# Editing a nanobody against archaeal NusA

The target is an archaeal probable transcription termination protein, NusA, or possibly one domain of it. The site lies mainly on two helices, and the binder is a 112-residue nanobody.

Target sequence: MARVRLSMEDMALIASFDRITGASAVDVVRDDDGERIIFVVRAKQLGKAIGRGGANVKAAADAFGRTIDVVEMAETAEEFVKSALAPARVEDVKIIVHRDGNRVASVTVKTEDRGIAIGRDGRNVARARMLARRHFDLSNVVIA

Starting nanobody: EVQLVESGGGLVQAGGSLRLSCVASGIDFSTAALAWYRQPPGNERDWVATIIKERLLYADSVKGRFTVSRDNAKNTLYLQMNSLEPEDTATYYCWDLRNIIWGQGTLVTVSS

This is the structural model for those sequences.
């Protein structure tokens, strides 16, 4: 499992998120257009990060002046890909190892949730691909 | 252009007091979310305190000794440091959560 490197700014963002929400993030990624910050939180802390009625994540969004996405870390690539595609309901994740060593997640979602999994302009699946490469060295995430 | 400039650092005896200032420009100071960090010599940068609107948060190591305040008319964030200890020796940095930018820092040395 690859370790991500965090800049001083990344660590300050994580610390600020922790102070606002009470949840411990292990990674933070900023969108290229500056409109979104993605926090990857420790397992079992998604509920704390969001808070009752979304109060905690809303406080974080207000403080940062940005849209805040929260993704829960997992111990396996399969569980992490499922987490990264929430709220789409994932039925199955298979990791396919190609001859060149590339590892690809093949994801089956509930049929009615394909739009959610892909997201507007493909943004949700693109986020999942980036995070899966970053944390589990997956070359791709494909919605089957 | 967002700019943060810290000042007020210096040499002080243990038990003494010092007030740091952070002058901010290029931001809407009344809505800013700002923090103080410190970096002891040879160590990582540590969180000291945060101000978000009316909410003040402090690290356990400084509670009761350090106070954050701000003067919106002067676009200035303050850190009042009382009962200073040698372990408070560090370069102190102002940080803007929204713009993700640091000041250049001001050095505080607390002698025993």
């Amino acid at each position: 499992m690859a370790r991500v490197r965090l800049s001083m700014e990344d660590m300050a963002l994580i610390a600020s998120f922790d102070r606002i929400t009470g949840a411990s993030a292990v990674d933070v990624v900023r969108d290229d257009d500056g409109e979104r910050i993605i926090f990857v939180v420790r397992a079992k802390q998604l509920g704390k990060a969001i808070g009752r009625g979304g109060a905690n994540v809303k406080a974080a969004a207000d403080a940062f002046g940005r849209t805040i996405d929260v993704v829960e870390m997992a111990e396996t690539a399969e569980e992490f890909v499922k987490s990264a595609l929430a709220p789409a309901r994932v039925e199955d994740v298979k990791i396919i190892v190609h001859r060149d060593g590339n590892r690809v997640a093949s994801v089956t979602v509930k049929t009615e949730d394909r739009g959610i999994a892909i997201g507007r302009d493909g943004r949700n699946v693109a986020r999942a691909r980036m995070l899966a490469r970053r944390h589990f060295d997956l070359s791709n995430v494909v919605i089957a | 252009e967002v700019q943060l400039v810290e000042s007020g650092g210096g040499l002080v005896q243990a038990g003494g007091s010092l007030r740091l200032s952070c002058v901010a420009s290029g931001i809407d100071f009344s809505t800013a979310a700002l923090a103080w960090y410190r970096q002891p010599p040879g160590n990582e940068r540590d969180w000291v305190a945060t101000i978000i609107k009316e909410r003040l948060l402090y690290a356990d190591s400084v509670k009761g000794r350090f106070t954050v305040s701000r003067d919106n008319a002067k676009n200035t964030l303050y850190l009042q440091m009382n009962s200073l200890e040698p372990e408070d020796t560090a370069t102190y940095y102002c940080w803007d959560l929204r713009n993700i930018i640091w000041g250049q820092g001001t050095l505080v040395t607390v002698s025993s």

One target helix supplies M8, E9, A12, L13, S16, R19 and I20. The other supplies A59, D62, A63 and F64, with loop residue R66 and strand residue R30 nearby. Nanobody numbering is sequential. All structures and binding effects here are computed; none are measured.

## Trial 1: R98→L

The R98→L variant is a drop, predicted to bind worse. In the binder's CDR3, R98 rests on target F64 and hydrogen-bonds to the backbone of D62 and A63, while its own backbone bonds to R66. Leucine's side chain cannot donate hydrogen bonds, which may explain why the variant has no reliable placement.

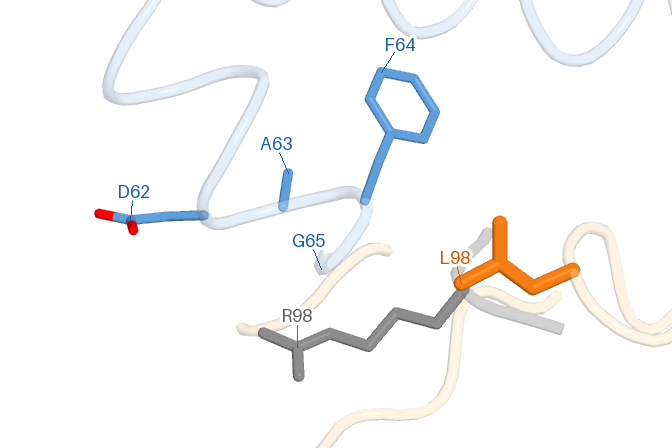
R98→L beside target D62, A63, F64 and G65, with the old side chain gray, the new one orange and target residues blue. The close-ups each come from a single predicted structure, whose polar contacts are dashed; a bond that most other predictions lack is treated as absent in the text.

## Trial 2: I52→L, L97→Y, R98→Y

All told, the I52→L, L97→Y, R98→Y variant is predicted to bind more weakly. Binder I52, in CDR2, covers target I20 and A63, while L97, in CDR3, meets S16 and F64. The new contacts are uncertain. Losing arginine's hydrogen bonds is again plausible, but no edit is isolated.

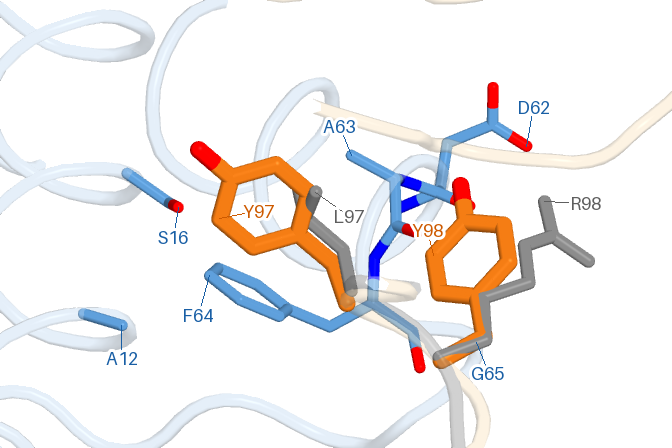
R98→Y and L97→Y overlaid on the earlier pose, near target S16, D62, A63 and F64.

## Trial 3: K53→R, L57→R, I100→W

K53→R, L57→R and I100→W together compute as strongly unfavorable. In CDR2, K53 forms a salt bridge with target D62 and L57 grazes R19. In CDR3, I100 sits against target E9, L13 and R30. Tryptophan may be too bulky there, though without a dependable pose the blame stays shared.

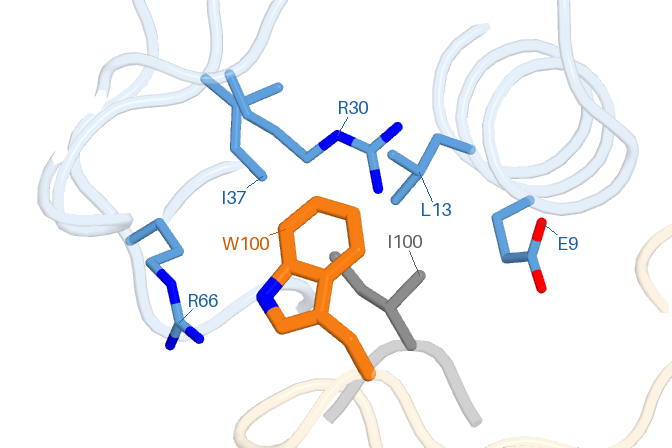
I100→W among target E9, L13, R30, I37 and R66.

## Trial 4: I52→P

Versus the running best, I52→P is predicted to be the weaker binder. Its position on the target is unresolved, but proline could both reduce the hydrophobic cover over target I20 and A63 and distort CDR2.

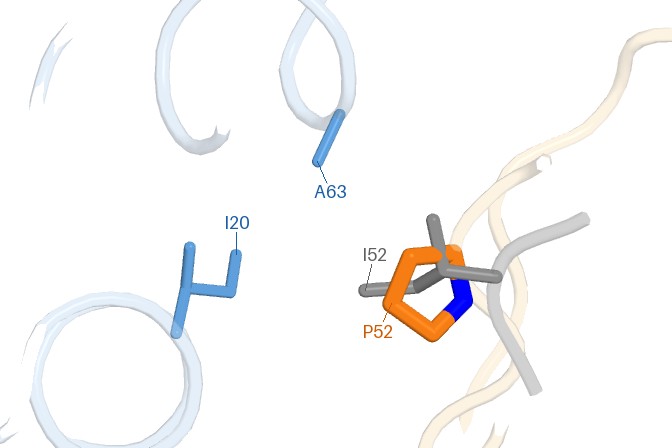
I52→P beside target I20 and A63.

## Trial 5: A33→E

The A33→E variant is a drop, expected to bind far worse. Binder A33, in CDR1, only brushes target A63. No trustworthy pose emerges; glutamate probably puts a charge in cramped, largely nonpolar surroundings near the target's acidic D62.

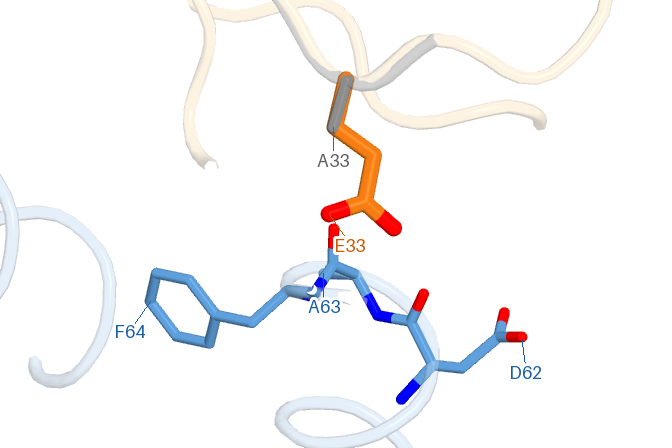
A33→E overlaid on the earlier pose, near target D62, A63 and F64.

## Trial 6: L97→W

Overall, L97→W is modelled as binding more weakly. Leucine lies against target S16 and F64, and the larger indole may not fit, although its placement is uncertain.

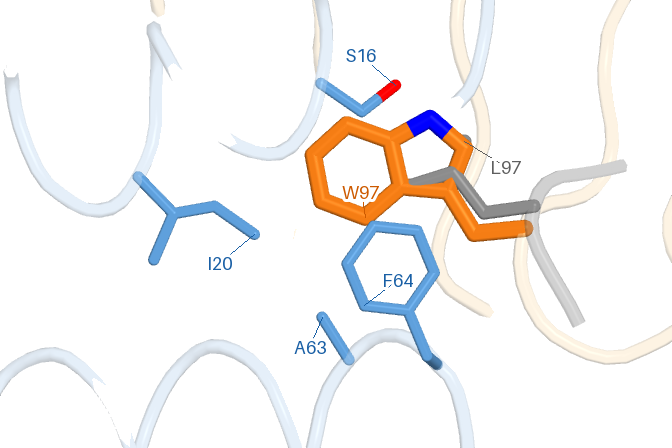
L97→W with target S16, I20, A63 and F64.

## Trial 7: A33→S, I52→W, L97→A

A33→S, I52→W and L97→A together compute as favorable and replace the start as the running best. Binder W52 keeps target I20 and A63 and also reaches A59. A97 keeps F64 but leaves S16, and S33 skims I20. Elsewhere, binder W95 gains a hydrogen bond to target S16, while R98 loses its bond to the A63 backbone.

My reading is that a broad ring at 52 covers more hydrophobic surface, while a small residue at 97 gives W95 access to S16. This trial alone cannot divide the credit.

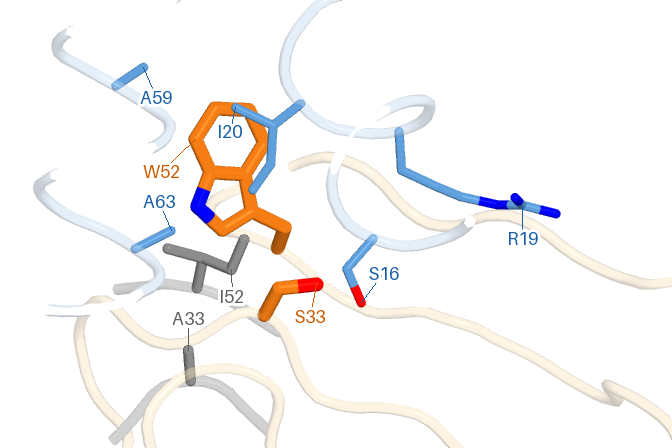
I52→W and A33→S with target S16, R19, I20, A59 and A63.

## Trial 8: R98→P, N99→H, I100→L

Against the new running best, R98→P, N99→H and I100→L give a much weaker predicted binder. These CDR3 residues all border target R66, N99 only marginally. The variant cannot be placed reliably. Proline is a reasonable suspect, since it removes the side chain that bonds to target D62 and constrains the backbone, but the other edits may contribute.

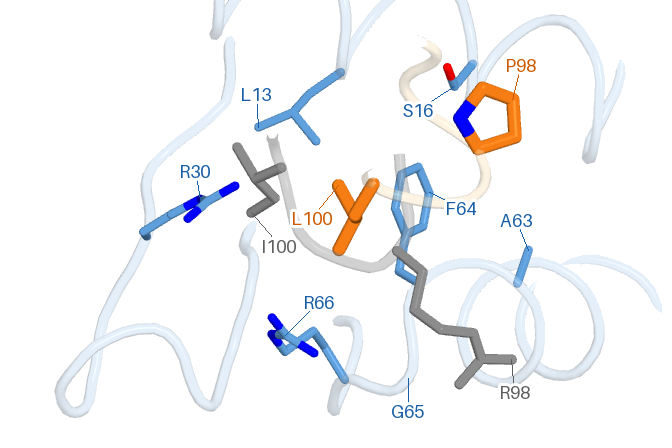
I100→L and R98→P near target L13, R30, F64 and R66.

## Trial 9: W95→S

The W95→S variant is a drop, with far worse predicted binding. This CDR3 tryptophan lies across target E9, A12 and L13 and hydrogen-bonds to S16. Serine is presumably too short for either job, and no convincing pose remains.

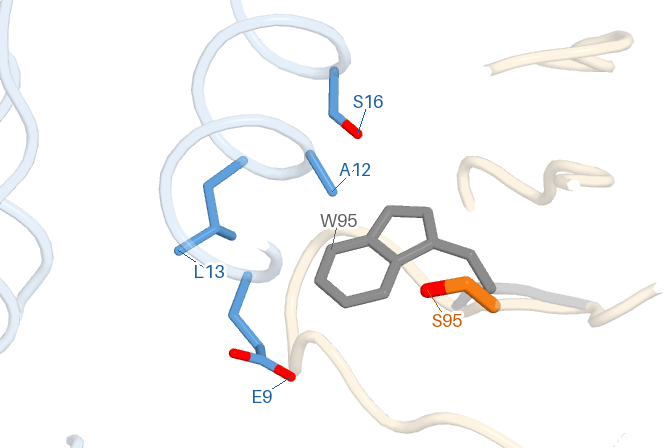
W95→S overlaid on the earlier pose, with target E9, A12, L13 and S16.

## Trial 10: W52→Y, A97→I, N99→R

Taken together, W52→Y, A97→I and N99→R are predicted to weaken binding greatly. The new geometry is unclear. Tyrosine may cover target I20, A59 and A63 less well, isoleucine may crowd F64, and arginine may repel R66.

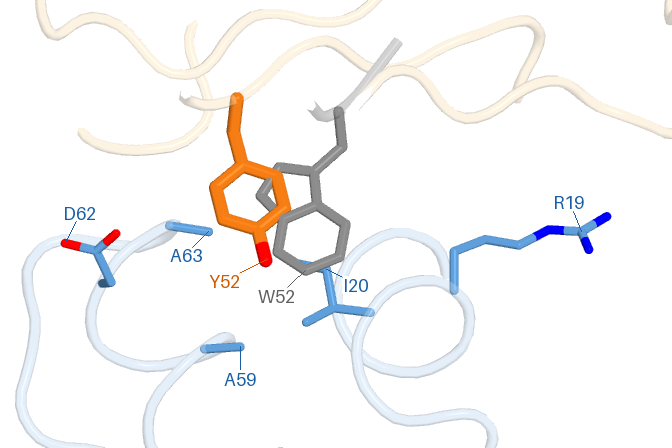
W52→Y near target R19, I20, A59, D62 and A63.

## Trial 11: A97→F

A97→F computes as unfavorable. Where alanine meets only target F64, phenylalanine also reaches S16 and I20, but binder W95 loses its hydrogen bond to S16. The extra packing apparently does not repay that loss.

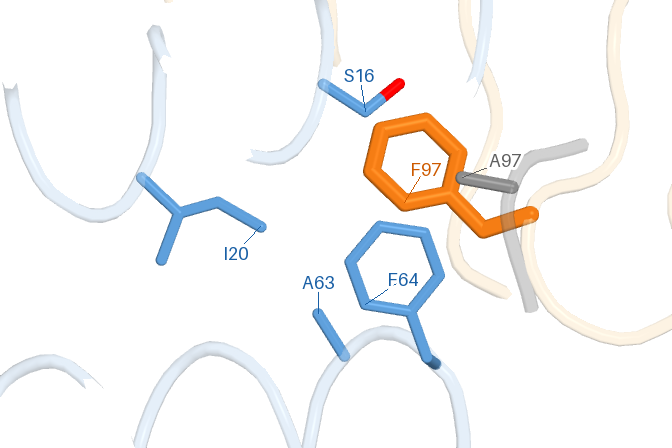
A97→F among target S16, I20, A63 and F64.

## Trial 12: L57→A

Versus the running best, L57→A is predicted to be the stronger binder and is carried forward. Leucine by now leans on target R19, whereas alanine hardly reaches it. The contacts do not explain the gain.

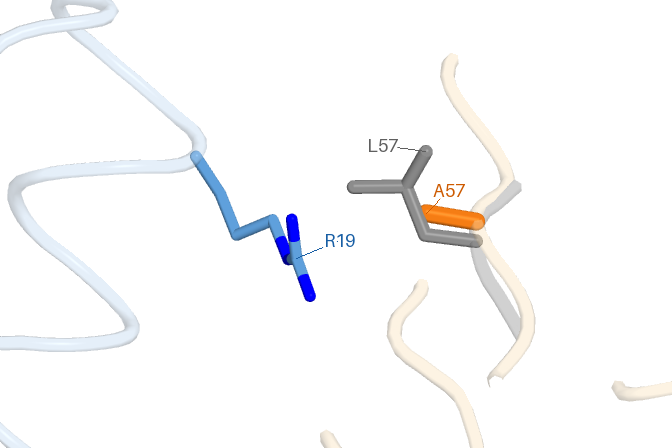
L57→A beside target R19.

## Trial 13: A97→L

The A97→L variant is a drop, predicted to bind far worse. Restoring the original leucine next to target F64 leaves no credible pose. This isolates alanine's value in the present background and suggests crowding, though bulk cannot be everything: the larger phenylalanine costs less in trial 11.

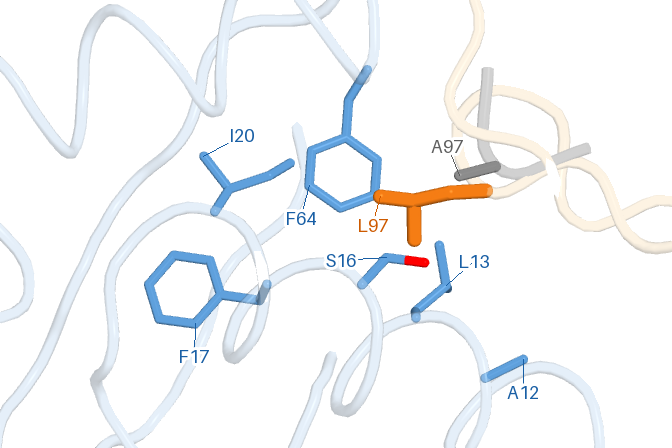
A97→L overlaid on the earlier pose, near target L13, S16, F17, I20 and F64.

## Trial 14: A57→F

All told, A57→F is expected to bind more strongly and becomes the running best. Phenylalanine restores packing against target R19. A flat ring may suit arginine's guanidinium group better than branched leucine does, perhaps through a cation–π interaction.

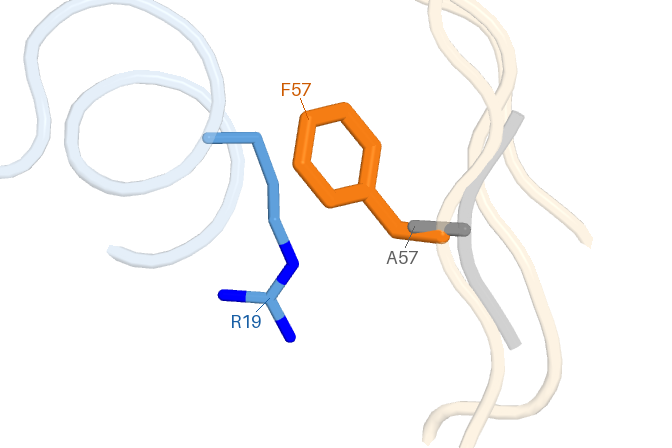
A57→F beside target R19.

## Trial 15: T31→K, S33→A, K53→R

T31→K, S33→A and K53→R compute as favorable, and all are kept. Binder T31, in CDR1, and K53 only graze target D62 beforehand; K31 and R53 both form salt bridges with it. A33 stays in light contact with I20, and binder R98 regains its bond to the A63 backbone.

Meanwhile, target E9 loses its packing with W95 and I100 and its hydrogen bond to framework W102. Charge pairing at D62 plausibly outweighs this, though the edits are not tested separately.

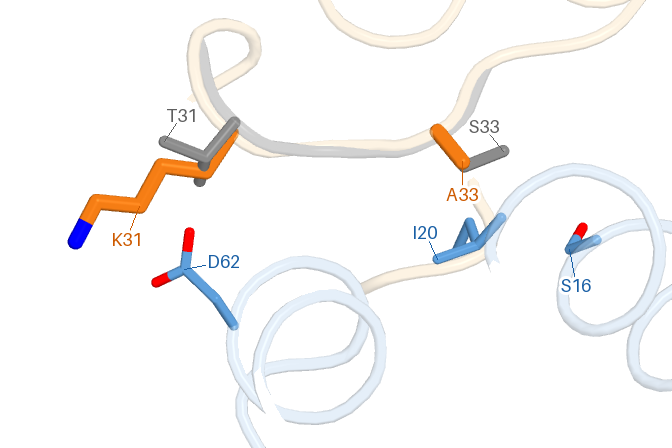
T31→K and S33→A with target S16, I20 and D62.

## Trial 16: T50→V, N99→Y, I100→L

Compared with the running best, T50→V, N99→Y and I100→L make a far weaker predicted binder. T50, in CDR2, touches target R19, N99 skirts R66, and I100 nestles against L13, R30 and R66. With no reliable pose, the lost hydroxyl, added ring and shifted branching all remain suspects.

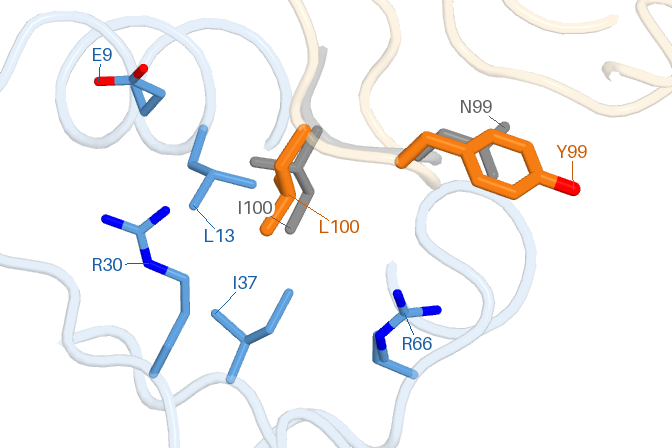
I100→L and N99→Y near target E9, L13, R30, I37 and R66.

## The final design and what the target wants

The overall best comes from trial 15 and is predicted to bind far better than the start, with a confidently modelled interface. Its net edits are T31→K, I52→W, K53→R, L57→F and L97→A.

Final sequence: EVQLVESGGGLVQAGGSLRLSCVASGIDFSKAALAWYRQPPGNERDWVATIWRERLFYADSVKGRFTVSRDNAKNTLYLQMNSLEPEDTATYYCWDARNIIWGQGTLVTVSS

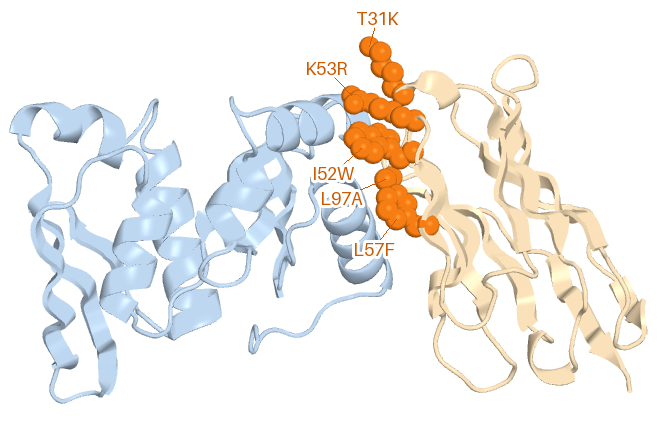
The final complex, with the target pale blue, the binder pale orange and side chains that differ from the start as orange spheres.

In CDR3, the predictions favor tryptophan at 95 to cover target A12 and L13 and bond to S16, a small alanine at 97 against F64, and arginine at 98 to bond to the backbone of D62 and A63. Framework Y37, R45, W47 and W102 pack along target M8, A12 and R19, but are never varied.

They also favor an aromatic ring at binder 57 against target R19. On evidence from combined edits, they prefer tryptophan at 52 over target I20, A59 and A63, positive side chains at 31 and 53 facing D62, and keeping binder I100 against L13, R30 and R66.

In the binder, the predictions argue against enlarging A97, shrinking W95, removing R98's hydrogen-bond donors, and placing proline at 52 or glutamate at 33.